Engineer: The target is a TIGR02647 family protein from Accumulibacter sp.: MPFTPDLVDELNTLVHFDLASTQQGIKIHKTAAPAIIAATQRLHSKGLLTQIDGGYLTSLGRDAAEHVQAALTILTSLPASSKD

The starting nanobody, numbered sequentially along its chain, is: QVQLQESGGGLVQAGGSLRLSCAASGRTFSIYAMGWFRQAPGKEREFVAAIDWSDGDTYDADSVKGRFAISRDNAKNTVYLQMNSLKPEDTAVYYCAAEVEESPFIQARSMHYWGQGTQVTVSS

Predicted structure:
């Protein structure tokens, strides 16, 4: 199964970043769920984040986040029927 | 239902110090975190520092680490940003912001209330 629980947590973390911005970092709350804290640490160790507690996306991290958010948008968008 | 009022901005020479204040009023019991963001002309709003309301833990952007310190006074529902060793690149409008719902991350889009902003100008 290619999307392990740990990978799902990493994907969910990547969708929090604002891709319209290159100067807005994020910081994880120290009271966040342990799984999210651990996913942030793994993303940092993989070179996707600049800080162990968030910071900014690296070039690789931004590329990953763009693909994840695009996929999420497609998968969560329903074919719209116009109601108007 | 939360109002934020910043004060303490102004003109200062490089290497100088300023202390910003942000007083919260209204439904302040709902505050989860408060922080400071800044926006220079032609640039995006940037995270500066934040403080968790429950335990007082602080967070700093790397660009200000060691120079700025956020603190709070619970009795006055006020947060402070002590800015030391100021540089011309710190010139910006500084905004106080409050988060009133739990979120795993502190970022601009998680903030529910914003102050009007206070100008800080650092001359070389």
């Amino acid at each position: 199964m290619p999307f392990t629980p740990d990978l799902v947590d990493e994907l969910n973390t990547l969708v929090h970043f604002d891709l319209a911005s290159t100067q807005q970092g994020i910081k994880i709350h120290k009271t966040a769920a342990p799984a999210i804290i651990a996913a942030t640490q793994r993303l940092h160790s993989k070179g996707l984040l600049t800080q162990i507690d968030g910071g900014y996306l690296t070039s690789l991290g931004r590329d990953a986040a763009e693909h994840v958010q695009a996929a999420l948008t497609i998968l969560t968008s329903l074919p719209a029927s116009s109601k108007d | 239902q939360v109002q934020l009022q910043e004060s303490g901005g102004g003109l200062v020479q490089a290497g100088g110090s300023l202390r910003l204040s942000c007083a919260a009023s209204g439904r302040t019991f709902s505050i989860y975190a408060m922080g400071w963001f800044r926006q220079a002309p032609g640039k995006e709003r940037e995270f500066v520092a934040a403080i968790d309301w429950s335990d007082g833990d602080t967070y700093d952007a790397d660009s200000v680490k060691g120079r700025f310190a956020i603190s709070r006074d619970n009795a006055k529902n006020t947060v402070y940003l002590q800015m030391n060793s100021l540089k011309p690149e710190d010139t910006a409008v500084y905004y106080c912001a409050a988060e009133v719902e739990e979120s795993p991350f502190i970022q601009a889009r998680s903030m529910h209330y914003w102050g009007q902003g206070t100008q800080v100008t650092v001359s070389s």

Analyst: Every structure and outcome here is computed by comparing predicted interfaces, and none is measured.

Engineer: Binder F105, in CDR3, rests against target T13, H16, I26, I28 and I36. Is F105Y a gain or a loss for binding?

Analyst: A predicted loss, so the starting design remains the current lead. The mutant has no reliable placement on the target. The added hydroxyl probably suits this largely nonpolar pocket poorly.

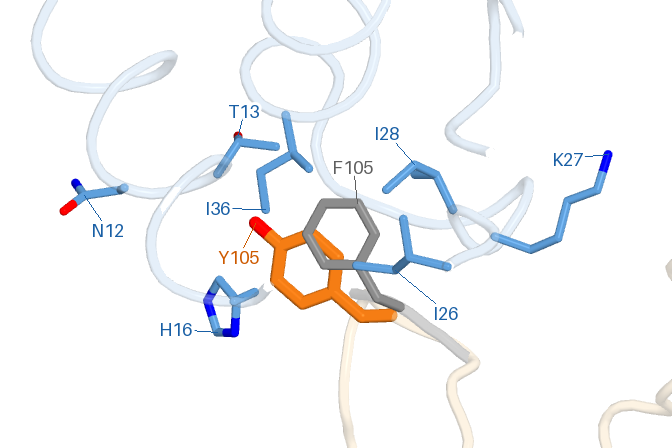
F105Y near target H16, I26, I28 and I36, with the old side chain gray, the new one orange and target residues blue. These views use one predicted model apiece and draw its polar contacts as dashes; the text follows the consensus of the predictions, so the two can differ.

Engineer: Binder D57 in CDR2 touches target K30, while R109 in CDR3 lies against target H16 and hydrogen-bonds to its backbone. Does D57V/R109S leave binding increased, decreased or unchanged?

Analyst: Increased, by prediction, and this becomes the current lead. V57 still touches K30, and S109 meets target D18. Binder F47 gains contacts with target Q24 and G25, and F105 with target F17. The smaller serine may let the interface settle, but neither mutation can be credited alone.

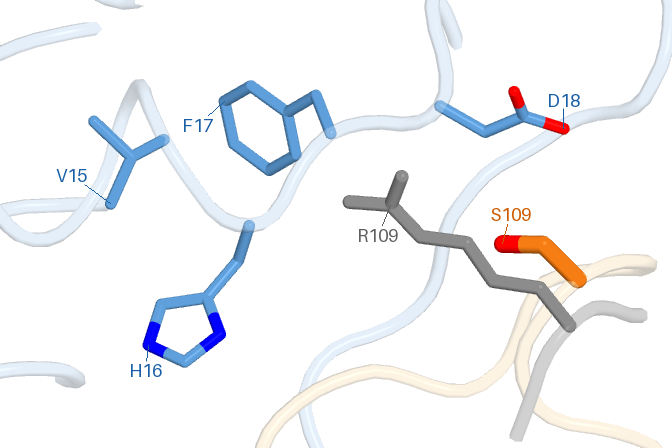
R109S beside target H16, F17 and D18.

Engineer: Binder Y59 in CDR2 touches target K27 and H29 and hydrogen-bonds to the K30 backbone. P104 in CDR3 touches target H16 and I36 and pairs backbones with H29. True or false: Y59F/P104I makes a weaker binder.

Analyst: True, it is predicted to be far weaker, and is dropped. No dependable pose emerges. Losing the tyrosine's hydroxyl, the proline's rigidity or both could explain it.

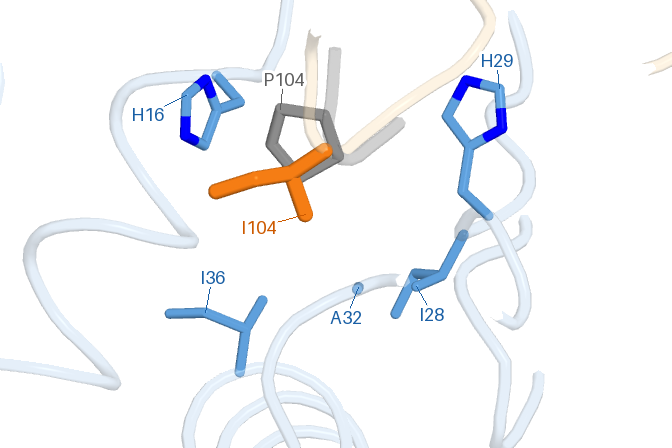
P104I among target H16, I28, H29 and I36.

Engineer: Binder A33 in CDR1 grazes target H29. I106 in CDR3 lies against target K27 and H29 and pairs backbones with K27. A33D/I106E would impair recognition. True?

Analyst: True, modelled recognition is badly impaired, so the current lead stays. The placement becomes uncertain. Acids might seem suited to lysine and histidine, but burying them costs hydration, which may outweigh any attraction.

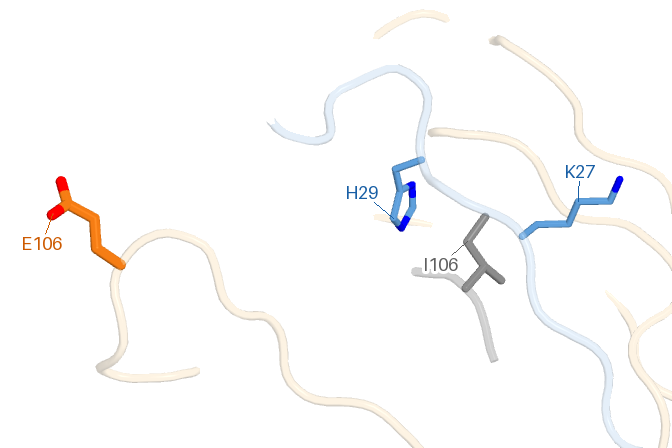
I106E laid onto the earlier design's pose, beside target K27 and H29.

Engineer: Binder D55 in CDR2 only brushes target T31, while F105 fills its pocket, which now includes target F17. Is D55L/F105T a gain or a loss?

Analyst: A large predicted loss, and neither mutation is kept. There is no trustworthy pose. Small, polar threonine probably leaves the pocket underfilled, although D55L may contribute.

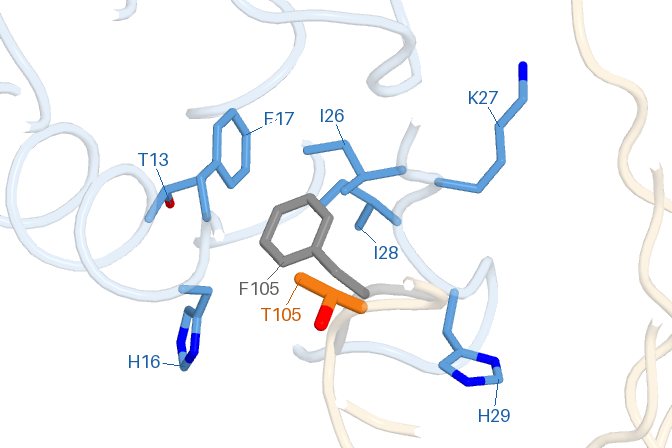
F105T among target T13, H16, F17, I26 and I28.

Engineer: Classify the effect on binding of P104I alone, replacing the binder proline against target H16 and I36.

Analyst: Decreased in the prediction, so proline stays. The mutant lacks a convincing pose. Proline's ring likely shapes CDR3 for its backbone bond with target H29, something a merely hydrophobic replacement would not do.

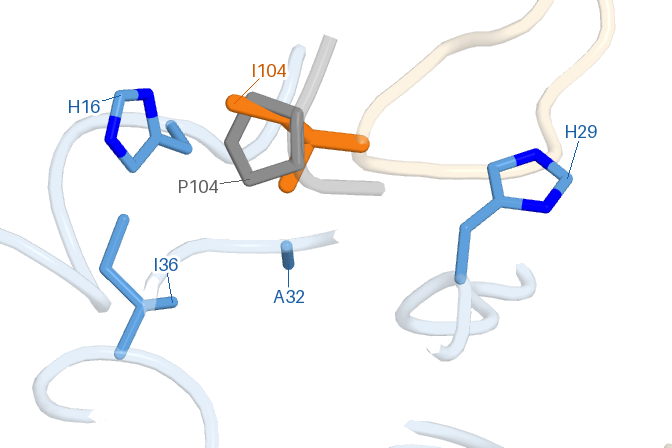
P104I near target H16, H29, A32 and I36.

Engineer: True or false: I106D, replacing the binder side chain that lies on target K27 and H29, weakens binding.

Analyst: True, computed binding is far weaker, and isoleucine stays. No clear arrangement emerges. A short, charged aspartate probably cannot cover the lysine's hydrocarbon stem and the histidine ring.

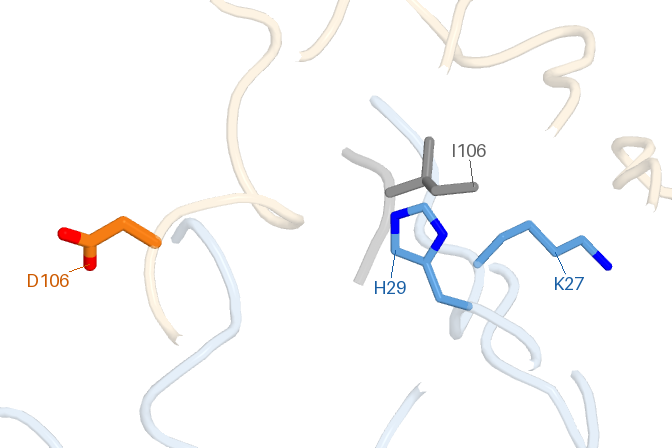
I106D laid onto the earlier design's pose, next to target K27 and H29.

Engineer: In the binder's CDR3, E99 hydrogen-bonds to target H29 and A108 touches target Q24. E99I/A108R would impair recognition. True?

Analyst: True, predicted recognition suffers greatly, and the pair is discarded. The pose is unresolved. Isoleucine cannot make the glutamate's hydrogen bond, a plausible cause, but this mutant does not separate that from the added arginine.

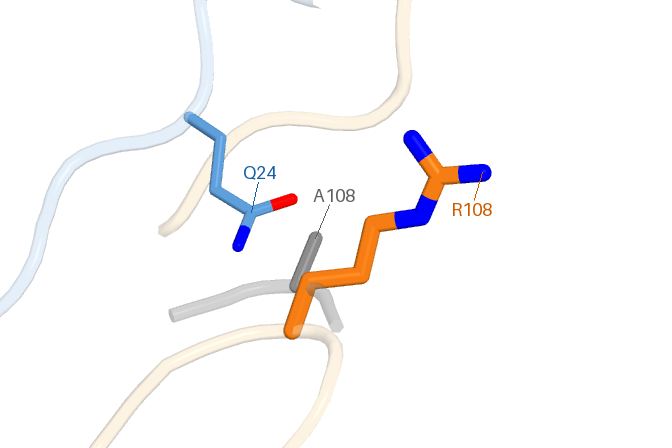
A108R beside target Q24.

Engineer: Binder D52 in CDR2 hydrogen-bonds to target H29, as does the backbone of S103 in CDR3. Is D52E/S103K a gain or a loss?

Analyst: A loss as modelled, leaving the current lead in place. E52 keeps the H29 bond and adds one to the target K30 backbone, but K103 scarcely reaches H29, and binder D62 loses target Q51. The missing backbone bond at 103 may matter, though either mutation could be responsible.

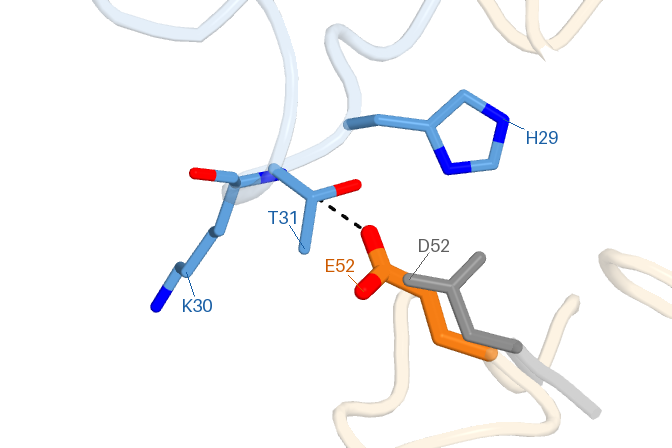
D52E near target H29, K30 and T31.

Engineer: Y59L replaces the binder tyrosine that lies on target K27 and H29 and bonds to the K30 backbone. Is binding increased, decreased or unchanged?

Analyst: Predicted binding is decreased, so tyrosine is retained. The mutant cannot be placed with confidence. Leucine offers neither a flat ring nor a hydroxyl, and this surface may need one or both.

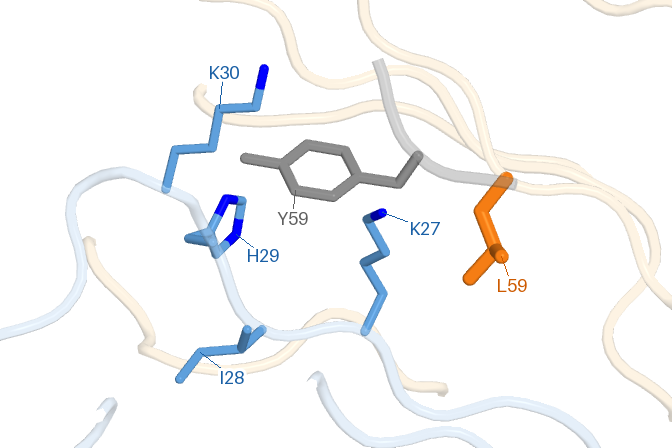
Y59L beside target K27, H29 and K30.

Engineer: Binder I106 contacts target K27 and H29, and S109 touches target D18. True or false: I106F/S109G weakens binding.

Analyst: False; predicted binding barely shifts, and the current lead stands. F106 preserves the packing and backbone pairing, G109 bonds to D18 through its backbone, and binder A108 loses target Q24. Another hydrophobic residue seems acceptable at 106, at least alongside this glycine.

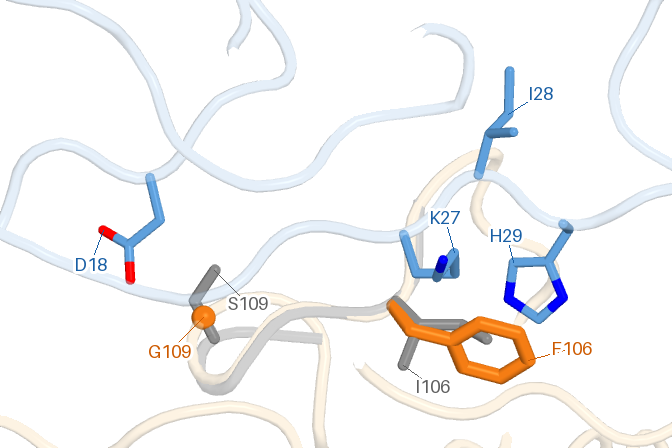
I106F/S109G with target D18, K27 and H29.

Engineer: I106R, at that same binder contact with target K27 and H29, would impair recognition. True?

Analyst: True, severely so in the prediction, and it is rejected. No credible pose remains. Repulsion from K27 may contribute, but since acids also fare badly, the likelier lesson is that this position needs nonpolar packing.

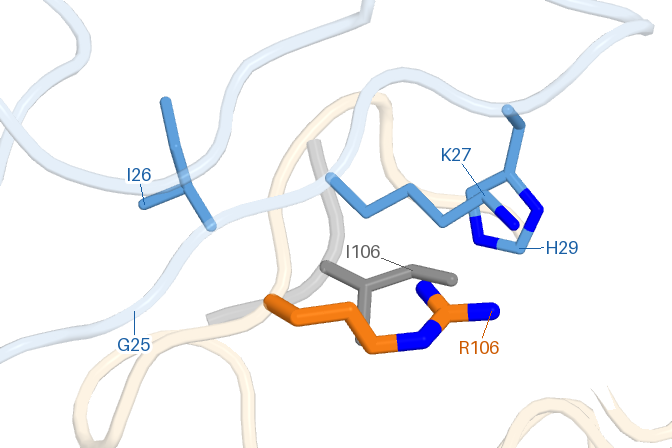
I106R near target G25, I26, K27 and H29.

Engineer: Binder F105 occupies the pocket around target F17, I26 and I28, and S109 meets target D18. Is F105W/S109A a gain or a loss?

Analyst: A computed loss, so neither carries forward. W105 stays in the pocket but loses F17, and A109 has no stable contact. Binder F47, P104 and Q107 lose contacts with target G25, H16 and D18, respectively. The larger ring may displace its neighbours, although removing the serine could also matter.

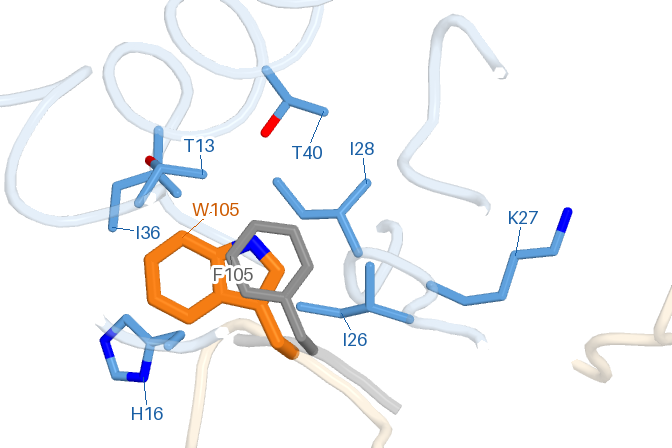
F105W among target T13, H16, I26, I28, I36 and T40.

Engineer: Binder A108 touches target Q24, while H112, also in CDR3, has no consistent target contact. Classify the effect of A108R/H112N on binding.

Analyst: Increased, as predicted, making this the current lead. R108 keeps Q24 and forms a salt bridge with target D18, although binder F47 loses its backbone bond to Q24, and D62 and I106 lose packing against target Q51 and K27. The charge pair plausibly helps, but H112N may act indirectly. This also points toward E99I as the problem in E99I/A108R.

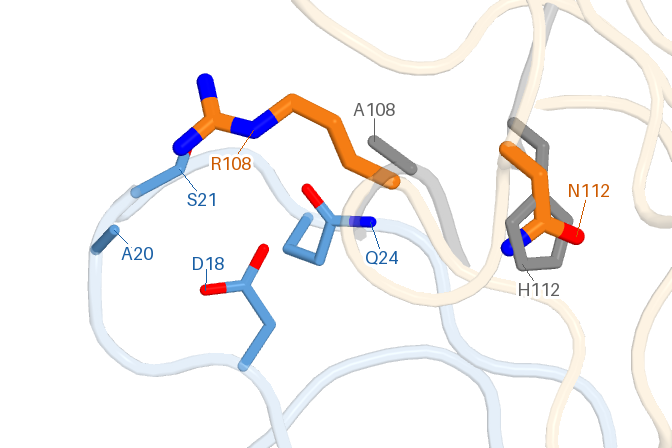
A108R/H112N with target D18, S21 and Q24.

Engineer: Binder V57 now has no steady contact with the target. True or false: V57D, restoring the original residue, weakens binding.

Analyst: False, it is predicted to bind far more strongly and becomes the current lead. D57 forms salt bridges with target K27 and K30, and binder I106 regains its packing against K27. An acid appears to suit these lysines, suggesting that the earlier D57V/R109S gain comes despite the valine.

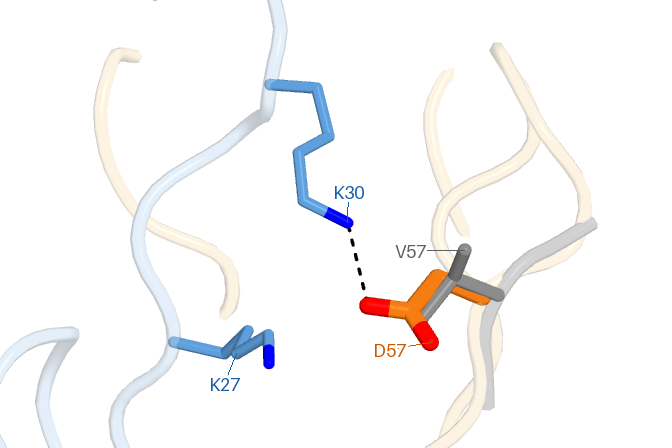
V57D beside target K27 and K30.

Engineer: Binder A33 hardly reaches target H29, while F105 contacts target T13, H16, F17, I26, I28, I36 and T40. A33T/F105L would impair recognition. True?

Analyst: True, predicted recognition falls sharply, so the current lead holds. T33 rests against H29, but L105 loses T13, I36 and T40. Despite some new contacts elsewhere, the salt bridges from binder D55 to target K30 and from D57 to target K27 disappear. Leucine probably underfills the pocket, while threonine may disturb CDR2.

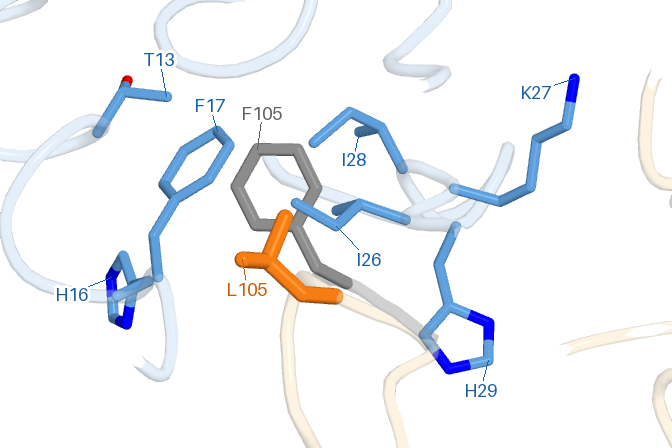
F105L among target H16, F17, I26 and I28.

Engineer: Which design is best overall?

Analyst: The one carrying A108R/R109S/H112N, with D57 restored. It is predicted to bind far better than the start, with a confidently modelled interface: QVQLQESGGGLVQAGGSLRLSCAASGRTFSIYAMGWFRQAPGKEREFVAAIDWSDGDTYDADSVKGRFAISRDNAKNTVYLQMNSLKPEDTAVYYCAAEVEESPFIQRSSMNYWGQGTQVTVSS

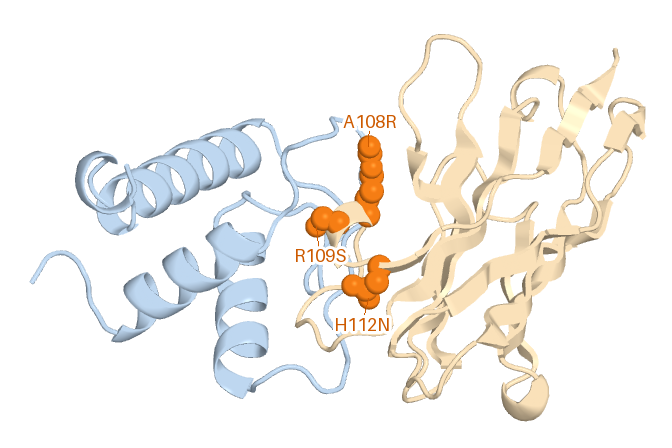
The final complex, with the target pale blue, the binder pale orange and the side chains of A108R/R109S/H112N as orange spheres.

Engineer: What does this target want from a binder?

Analyst: The predictions favor a CDR3 core of rigid proline at 104, phenylalanine at 105 in the largely nonpolar pocket, and a hydrophobic residue at 106, with backbone bonds to target K27 and H29. Around it they favor acids: D57 toward target K27 and K30 most clearly, and more tentatively D52 and D55 near K30 and E99 at H29. Tyrosine suits binder position 59.

Arginine at 108 and serine at 109 appear to suit the patch around target Q24 and D18, though both arrive in paired mutations and the arginine's salt bridge is absent from the final model. Binder Q107 and framework E44 and F47 also make contacts, but are untested. The predictions argue against either charge at 106, isoleucine at 104, leucine at 59, and making 105 smaller, larger or more polar.